# Designing a nanobody against a DnaA-like protein

The target is a DnaA-like protein from Dysgonomonas: MLEDKILKPQLTDLQHIPMLYDWHKSIASEIKDFPDKDSTEYKQVFLFCILILYCPRALTDDFMIRGLRQHLAILFNLSPSHISNLIKNISFYYKKYSKFRNDCDTVLAEIQFRIEKRILELIQRK

The starting nanobody, numbered sequentially along its chain: QVQLVESGGGLVQAGGSLRLSCAASGFTVSDYAMAWFRRAPGKEREFVAYIFAVGSRTEYTDSVKGRFTISRDHAKNTVSLQMNSLRPEDTAVYYCAKIDYEGGRYYEYWGQGTRVTVSA

The two are predicted to dock like this:
């Protein structure tokens, strides 16, 4: 469940976040009954993925790495406090609501697959 | 501590089959991408097969597509390479590798290898 996804951070370069959001939008467009693009739930699925990739402790502790909240605030054109409020509920929603959990799992898996493909391309060029 | 131990190599005639196994310790095989590489005599290491951490998808170098299959066994914590329709050019030392990515970089952890010789 959620504990199985709390691993070491896989990413560190916050400049990649806009690219990851482009991937999120592409992936979301392929999922049946995915939340509307302007909805809170749409943003929270992406925020779940970003936390798993950059700062998985934020899902279990009151912890955040430097700069992540500000990058997300810029991305969504929201205040840092609004980002904090969106994040606060993610762990609870993941545990309680099966549709939210399934959307999170699907999008995260596709993002992680795209990351692995880029790594495999590097391995093949060696 | 990460350890990878390959086995199952040997001498086989062209057209034959072998199954290589990679026993892993210090980590759970199903949580990571795993790969097979090989080094033929006098040549540089080359990529053979890759199994993704997510979704159990696989990729192969062109020369082995349709003949080799990478798989993993969670219960035994192993990765396998089934090699069918072997050819003399498949002769090499085969290495199992764990591919770990963390902090924006990837790391390769290698076994000591198992020798495969395919005779004409």
């Amino acid at each position: 469940m959620l504990e199985d996804k709390i691993l070491k951070p896989q990413l560190t370069d916050l400049q990649h976040i806009p690219m990851l959001y482009d991937w999120h939008k592409s992936i979301a467009s392929e999922i049946k009954d995915f939340p509307d693009k302007d909805s809170t739930e749409y943003k929270q699925v992406f925020l779940f993925c970003i936390l798993i990739l950059y700062c998985p402790r934020a899902l279990t502790d009151d912890f955040m790495i430097r700069g992540l909240r500000q990058h997300l605030a810029i991305l969504f054109n929201l205040s840092p406090s609004h980002i904090s409020n969106l994040i606060k509920n993610i762990s609870f929603y993941y545990k309680k609501y099966s549709k939210f959990r399934n959307d999170c799992d699907t999008v995260l898996a596709e993002i992680q697959f795209r990351i692995e493909k880029r790594i495999l391309e590097l391995i093949q060029r060696k | 501590q990460v350890q990878l131990v390959e086995s199952g190599g040997g001498l086989v005639q062209a057209g034959g089959s072998l199954r290589l196994s990679c026993a892993a310790s210090g980590f759970t095989v199903s949580d990571y991408a795993m790969a097979w590489f090989r080094r033929a005599p006098g040549k540089e290491r080359e990529f053979v097969a890759y199994i993704f951490a997510v979704g159990s998808r696989t990729e192969y170098t062109d020369s082995v597509k349709g003949r080799f299959t990478i798989s993993r066994d969670h219960a035994k914590n192993t990765v396998s390479l089934q090699m069918n329709s072997l050819r003399p050019e498949d002769t090499a030392v085969y290495y199992c590798a764990k591919i770990d990515y963390e902090g924006g970089r990837y790391y390769e952890y290698w076994g000591q290898g198992t020798r495969v010789t395919v005779s004409a």

All structures here are computed models, and all binding outcomes are predictions drawn from them, not measurements.

1. What does Asp31Arg+Ala33Ser do to the starting design, our first template? In the binder's CDR1 loop, Asp31 has no steady partner and Ala33 only grazes target Glu116. Result: Predicted affinity is essentially unchanged, and the template stays. Arg31 forms a salt bridge with target Asp4 and Ser33 hydrogen-bonds to Glu116, but binder Tyr50 and Gly103 lose hydrogen bonds to target Glu116 and Thr12. The gains and losses may cancel.

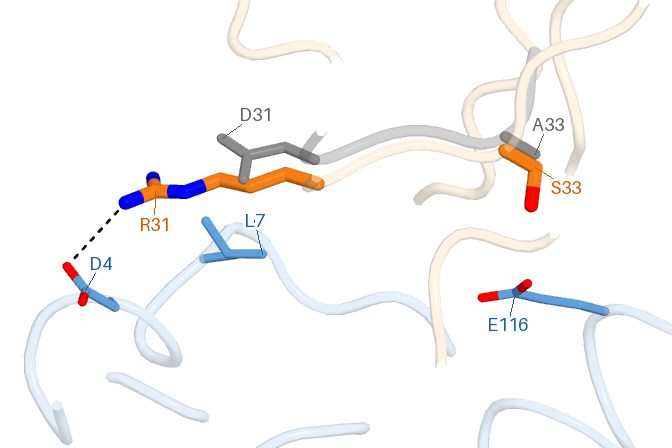
Asp31Arg+Ala33Ser, with old side chains in gray, new ones in orange, and target Asp4, Leu7 and Glu116 in blue. The close-ups each come from a single predicted structure, whose polar contacts are dashed; some don't hold up in repeat predictions, and the text doesn't count them.

2. How does Phe52Val+Tyr106Phe fare? Binder Phe52, in CDR2, lies against target Phe113, Glu116, Lys117 and Leu120. Tyr106, in CDR3, covers target Ile119, Leu122 and Ile123 and hydrogen-bonds to Lys126. Result: This mutant is a far poorer predicted binder and cannot be placed reliably on the target. Valine probably covers too little of the helix, though the loss of the Tyr106 hydroxyl may also matter.

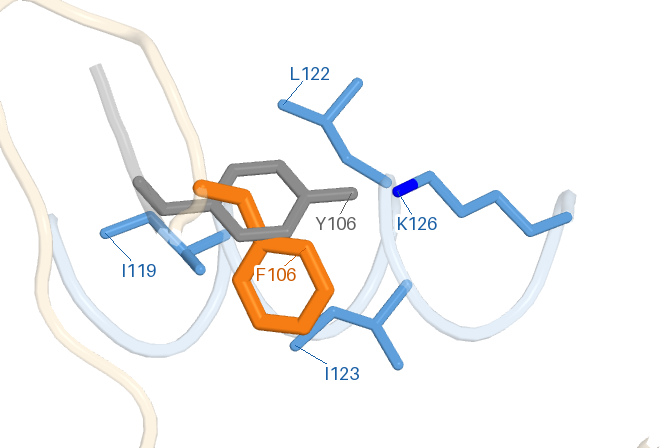
Tyr106Phe overlaid on the template's pose, beside target Ile119, Leu122, Ile123 and Lys126.

3. What follows from Tyr50Arg+Glu102Val? Binder Tyr50, in CDR2, hydrogen-bonds to target Glu116 and rests on Leu120, while Glu102, in CDR3, touches target Lys8. Result: Predicted affinity decreases sharply, and the model settles on no dependable complex. A flexible, charged arginine may be a poor replacement for a ring beside leucine, but its effect cannot be separated from the valine's.

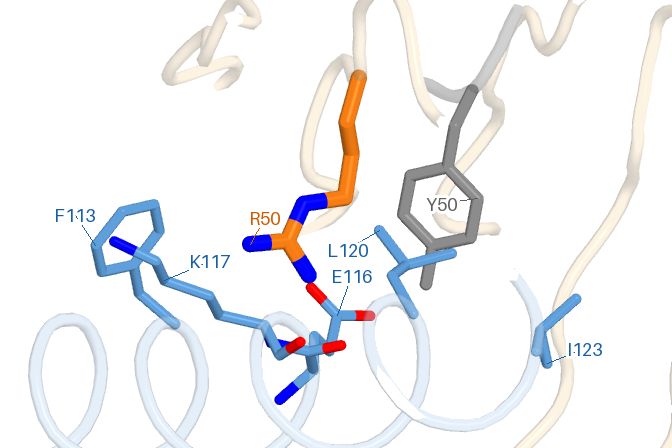
Tyr50Arg with target Phe113, Glu116, Lys117, Leu120 and Ile123.

4. What happens with Phe52Asn+Tyr101Arg+Tyr106Lys? Binder Phe52 and Tyr106 lie along the target's C-terminal helix. Tyr101, in CDR3, contacts target Ile115, Glu116 and Ile119 and hydrogen-bonds to Gln10. Result: The combination is predicted to impair binding. The nanobody shifts, with Asn52 hydrogen-bonding to target Glu116, Arg101 bonding to the backbone of target Pro9, and Lys106 finding no steady partner. New polar contacts apparently do not repay the hydrophobic cover that the rings provide.

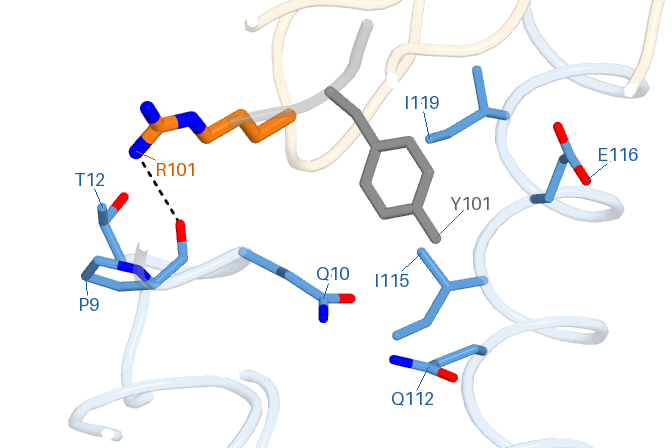
Tyr101Arg among target Pro9, Gln10, Ile115, Glu116 and Ile119.

5. What is the effect of Phe52Ser+Gly104Ser+Tyr106Met? The two binder rings meet the target helix, and Gly104, in CDR3, pairs backbone to backbone with target Gln10. Result: Predicted affinity decreases greatly, leaving no trustworthy contacts to inspect. Serine is probably too small and polar for position 52, and a side chain at 104 could disturb a loop shape that glycine permits.

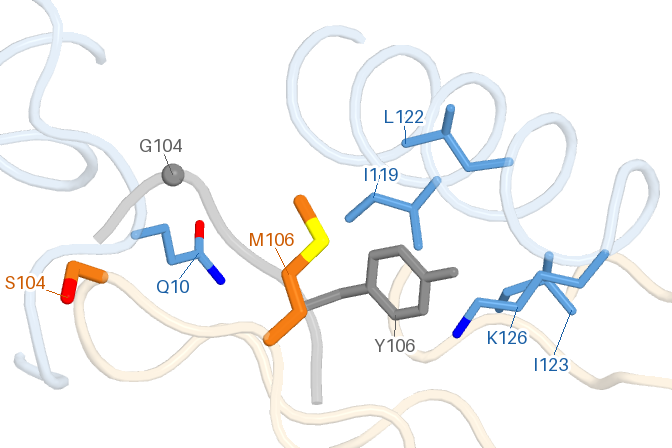
Gly104Ser+Tyr106Met overlaid on the template's pose, with target Gln10, Ile119, Leu122, Ile123 and Lys126.

6. How does Phe52Tyr+Val54His+Tyr101Ile compare? Binder Phe52 spans target Phe113 to Leu120, and Tyr101 bridges the helix and target Gln10. Val54, in CDR2, touches target Ala109 and Gln112 and bonds to Glu116 through its backbone. Result: The mutant is a better predicted binder and becomes the template. Tyr52 keeps the old ring's contacts, His54 adds a hydrogen bond to Gln112, and Ile101 sits against target Glu116 and Ile119 without the Gln10 bond. Adding a polar contact while keeping the helix covered may explain the gain, though no substitution is tested alone.

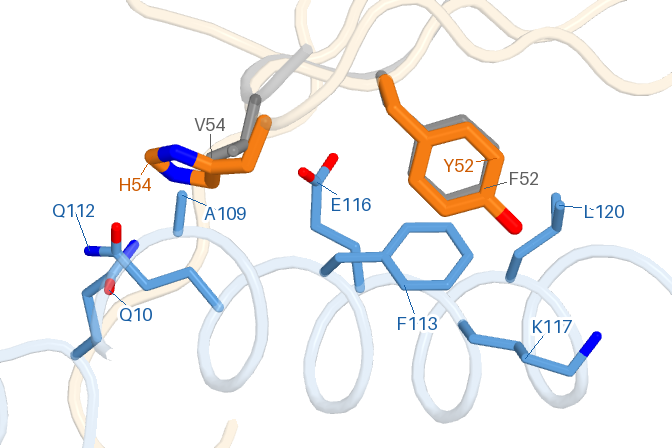
Phe52Tyr+Val54His facing target Ala109, Gln112, Phe113, Glu116, Lys117 and Leu120.

7. Where does Ala33His+Tyr52Phe+His54Leu lead? Binder Ala33 sits at the edge of target Glu116, Tyr52 covers the helix, and His54 hydrogen-bonds to target Gln112. Result: These substitutions are predicted to impair binding severely, and the nanobody's placement becomes uncertain. Leucine's side chain cannot bond to Gln112, and histidine may be too bulky for position 33.

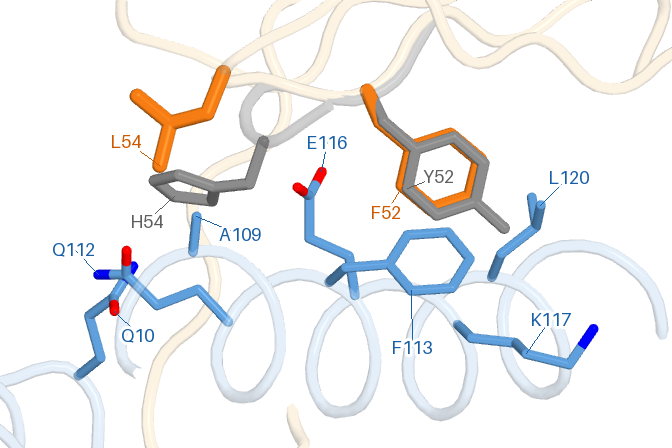
Tyr52Phe+His54Leu overlaid on the template's pose, near target Gln112, Phe113, Glu116 and Leu120.

8. What does Ile99Gln+Glu102Gln do in CDR3? Binder Ile99 rests against target Ile123, and Glu102 against target Lys8. Result: Predicted affinity decreases steeply. Both glutamines only brush those partners, and binder Tyr50 and His54 lose hydrogen bonds to target Glu116. A likely cost is the replacement of a hydrophobic contact between isoleucines with a polar amide.

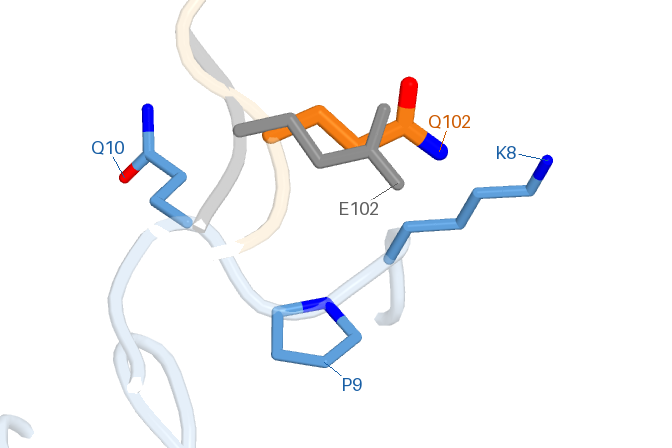
Glu102Gln beside target Lys8, Pro9 and Gln10.

9. What about Ile99Leu+Gly103Asp+Tyr106Phe? Binder Ile99 and Tyr106 both meet target Ile123, while Gly103, also in CDR3, makes backbone hydrogen bonds with target Pro9 and Gln10. Result: This is a much poorer predicted binder, with no well-defined position on the target. Aspartate is the most drastic change and may distort the backbone pairing, although the two conservative substitutions could contribute.

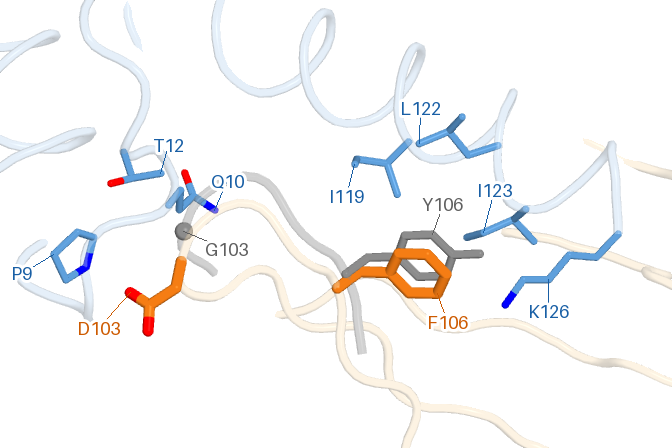
Gly103Asp+Tyr106Phe overlaid on the template's pose, with target Pro9, Gln10, Thr12, Ile119, Ile123 and Lys126.

10. How does the template respond to Asp31Arg+Asp100Glu? Binder Asp31 has no steady contact, and Asp100, in CDR3, forms a salt bridge with target Lys8. Result: Predicted affinity increases, and both substitutions are carried forward. Arg31 only grazes target Asp4, and Glu100 barely reaches Lys8. Binder Ile101 gains contact with target Ile115, while His54 loses its packing against target Glu116. These contacts do not clearly explain the gain.

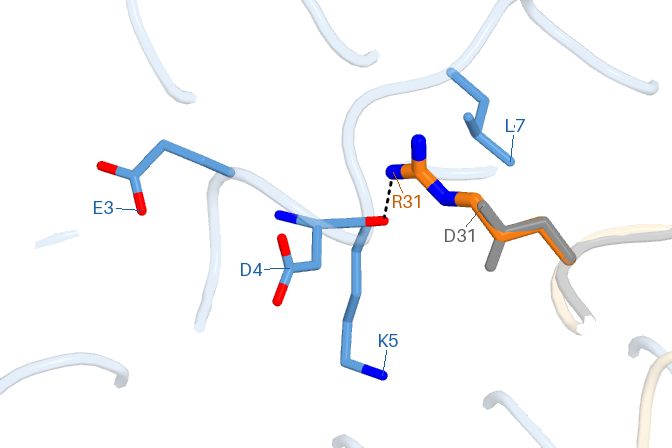
Asp31Arg near target Glu3, Asp4, Lys5 and Leu7.

11. What comes of Tyr50His+Tyr106Leu+Glu108Asp? Binder Tyr50 contacts target Glu116 and Leu120, Tyr106 covers the end of the helix, and Glu108, in CDR3, lightly touches target Ile123. Result: The set is predicted to impair binding greatly, and no convincing complex emerges. Smaller side chains at 50 and 106 plausibly leave the helix's hydrophobic surface less well covered.

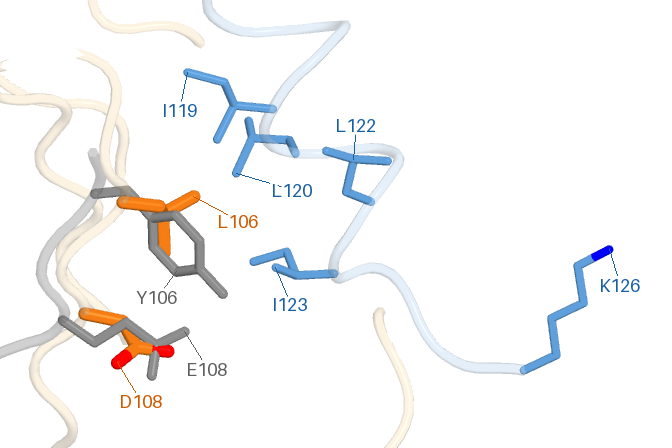
Tyr106Leu+Glu108Asp with target Ile119, Leu120, Leu122, Ile123 and Lys126.

12. How does Tyr52Leu+Arg57Tyr+Glu102Ser perform? Binder Tyr52 and Arg57, both in CDR2, share target Phe113, and Arg57 also forms a salt bridge with target Glu110. Glu102 touches target Lys8. Result: Predicted affinity decreases by a wide margin, and the modeled arrangement is too uncertain to read. Tyrosine cannot keep the salt bridge and leucine lacks a flat ring, so either may weaken the hold around Phe113.

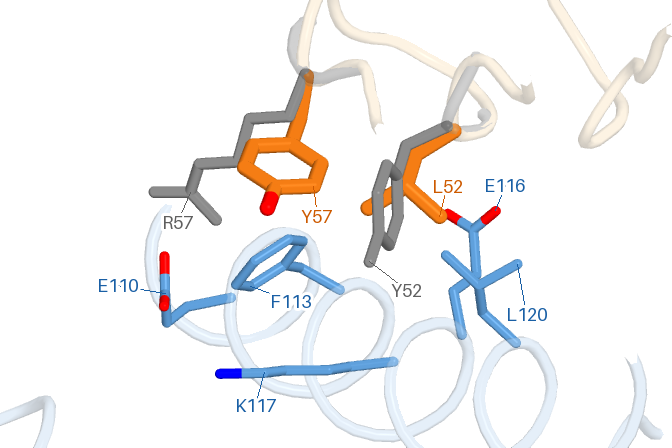
Tyr52Leu+Arg57Tyr overlaid on the template's pose, with target Glu110, Phe113, Glu116, Lys117 and Leu120.

13. What does Ala33Ser+Tyr50Phe+Glu102Ile bring? Binder Ala33 grazes target Glu116, Tyr50 hydrogen-bonds to it while resting on Leu120, and Glu102 lies against target Lys8. Result: The mutant is predicted to improve binding and becomes the template. Phe50 keeps Leu120 but gives up the hydrogen bond, while Ser33 and Ile102 touch the target only lightly. Binder His54 gains a hydrogen bond to Glu116 and contact with target Ala109. The ring at 50 seems to matter more than its hydroxyl, perhaps because His54 can partner Glu116 instead.

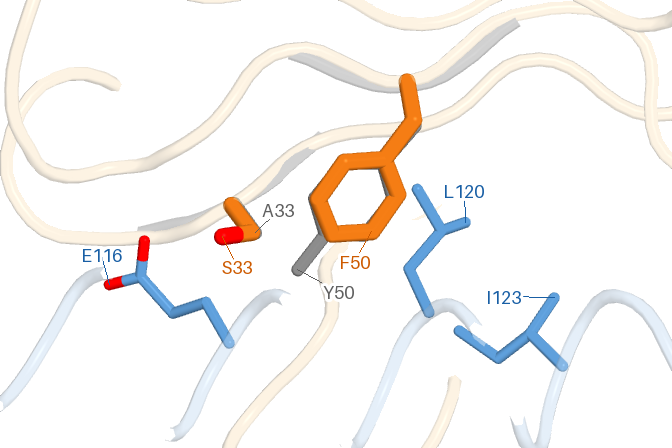
Ala33Ser+Tyr50Phe beside target Glu116, Leu120 and Ile123.

14. What happens with Tyr52Phe+His54Thr+Ile102Asp? Binder Tyr52 covers the helix, His54 hydrogen-bonds to target Gln112 and Glu116, and Ile102 skims target Lys8, Pro9 and Gln10. Result: The mutant is a far poorer predicted binder. Yet Phe52 keeps the same partners, Thr54 bonds to Glu116, and Asp102 forms a salt bridge with Lys8. The Gln112 bond disappears, as does binder Ile101's contact with target Ile115, and these losses may outweigh the new charge pairing.

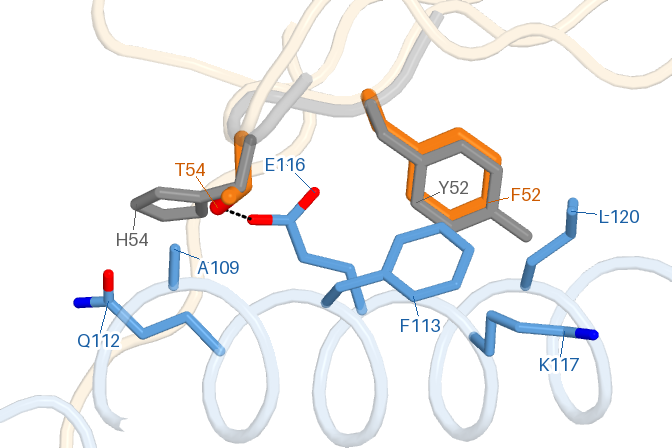
Tyr52Phe+His54Thr facing target Ala109, Gln112, Phe113, Glu116, Lys117 and Leu120.

15. How does Arg31Thr+Gly104Lys+Tyr106Asn fare? In this template, binder Arg31 bonds to the backbone of target Ile6 and leans on Leu7. Gly104 pairs with target Gln10, and Tyr106 covers target Ile119, Leu122 and Ile123. Result: Predicted affinity decreases sharply. Thr31 and Lys104 make no lasting contact, Asn106 retains only Ile119, and binder Ile99 lets go of Ile123. The nanobody appears to loosen on the target's N-terminal loop and C-terminal helix together.

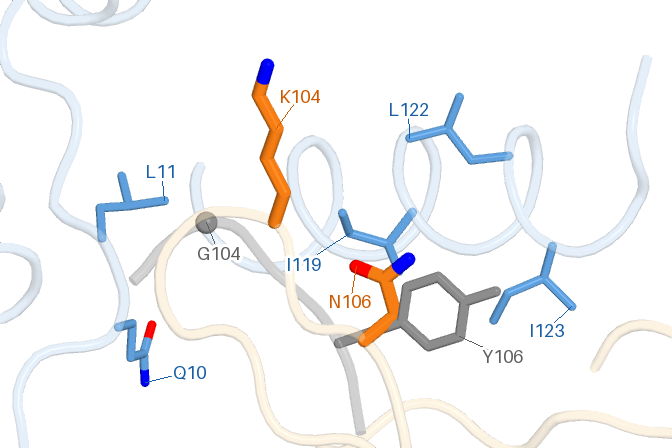
Gly104Lys+Tyr106Asn with target Gln10, Leu11, Ile119, Leu122 and Ile123.

16. What is the effect of Phe50Tyr+Tyr52Phe+Ile102Asp? Binder Phe50 and Tyr52 share target Leu120, and Ile102 brushes the loop around target Lys8. Result: The change is predicted to impair binding strongly. Both rings keep their partners and Asp102 forms a salt bridge with Lys8, while binder Ile101 again loses target Ile115. The contacts hardly explain so large a drop. Mutant 14 also carries Tyr52Phe+Ile102Asp, which casts suspicion on that pair without singling out either member.

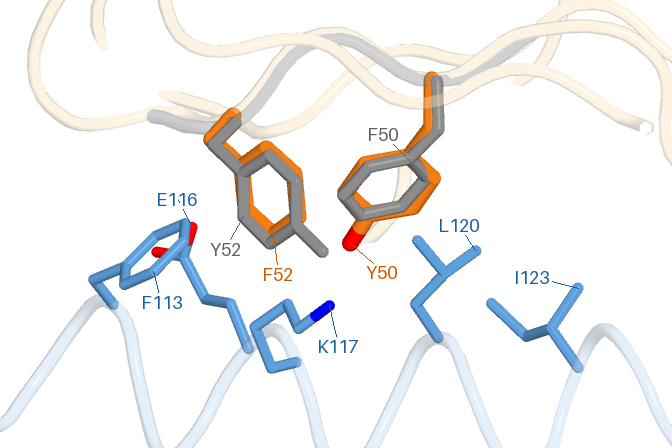
Phe50Tyr+Tyr52Phe against target Phe113, Glu116, Lys117, Leu120 and Ile123.

17. What does Tyr52Met+Arg57Thr do? Binder Tyr52 contacts target Phe113, Glu116, Lys117 and Leu120, while Arg57 touches Phe113 and pairs with target Glu110. Result: This mutant is a poorer predicted binder. Met52 keeps its predecessor's partners except Leu120, and Thr57 touches Phe113 without the salt bridge. New contacts from binder Phe50 to target Ile123 and binder His54 to Phe113 apparently fail to compensate.

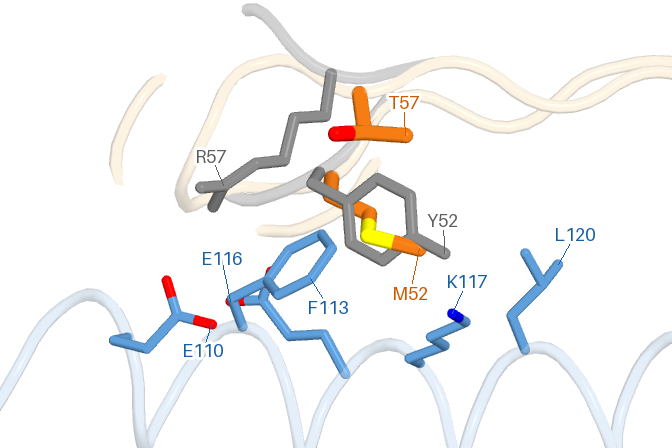
Tyr52Met+Arg57Thr with target Glu110, Phe113, Glu116, Lys117 and Leu120.

The best design is mutant 13, a far better predicted binder than the starting nanobody. It accumulates Asp31Arg+Ala33Ser+Tyr50Phe+Phe52Tyr+Val54His+Asp100Glu+Tyr101Ile+Glu102Ile.

Its sequence: QVQLVESGGGLVQAGGSLRLSCAASGFTVSRYSMAWFRRAPGKEREFVAFIYAHGSRTEYTDSVKGRFTISRDHAKNTVSLQMNSLRPEDTAVYYCAKIEIIGGRYYEYWGQGTRVTVSA

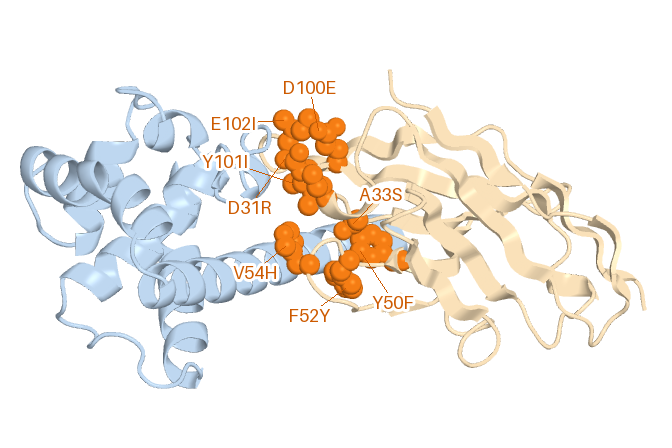
The whole final complex, with the target in pale blue, the binder in pale orange, and side chains that differ from the start as orange spheres.

The predictions favor a binder that covers the target's C-terminal helix with aromatic and other hydrophobic side chains. On the binder, that means rings at Phe50, Tyr52 and Tyr106, together with Ile99, Ile101 and framework Phe37 and Phe47. Collectively they meet target Phe113, Ile115, Ile119, Leu120, Leu122 and Ile123.

Around this core, the favored design has well-placed polar contacts. Binder His54 bonds to target Gln112 and Glu116, the backbone of binder Ala53 also bonds to Glu116, and binder Arg57 pairs with target Glu110. Binder Arg31, Gly103 and Gly104 hold the backbone of the target's N-terminal loop.

The predictions disfavor small or non-aromatic replacements for the binder's rings at 50, 52 and 106, a polar residue at 99, side chains at 103 or 104, and loss of Arg57. Extra salt bridges to target Lys8 do not in themselves signal higher predicted affinity. Because every mutant combines substitutions, each of these preferences is an inference.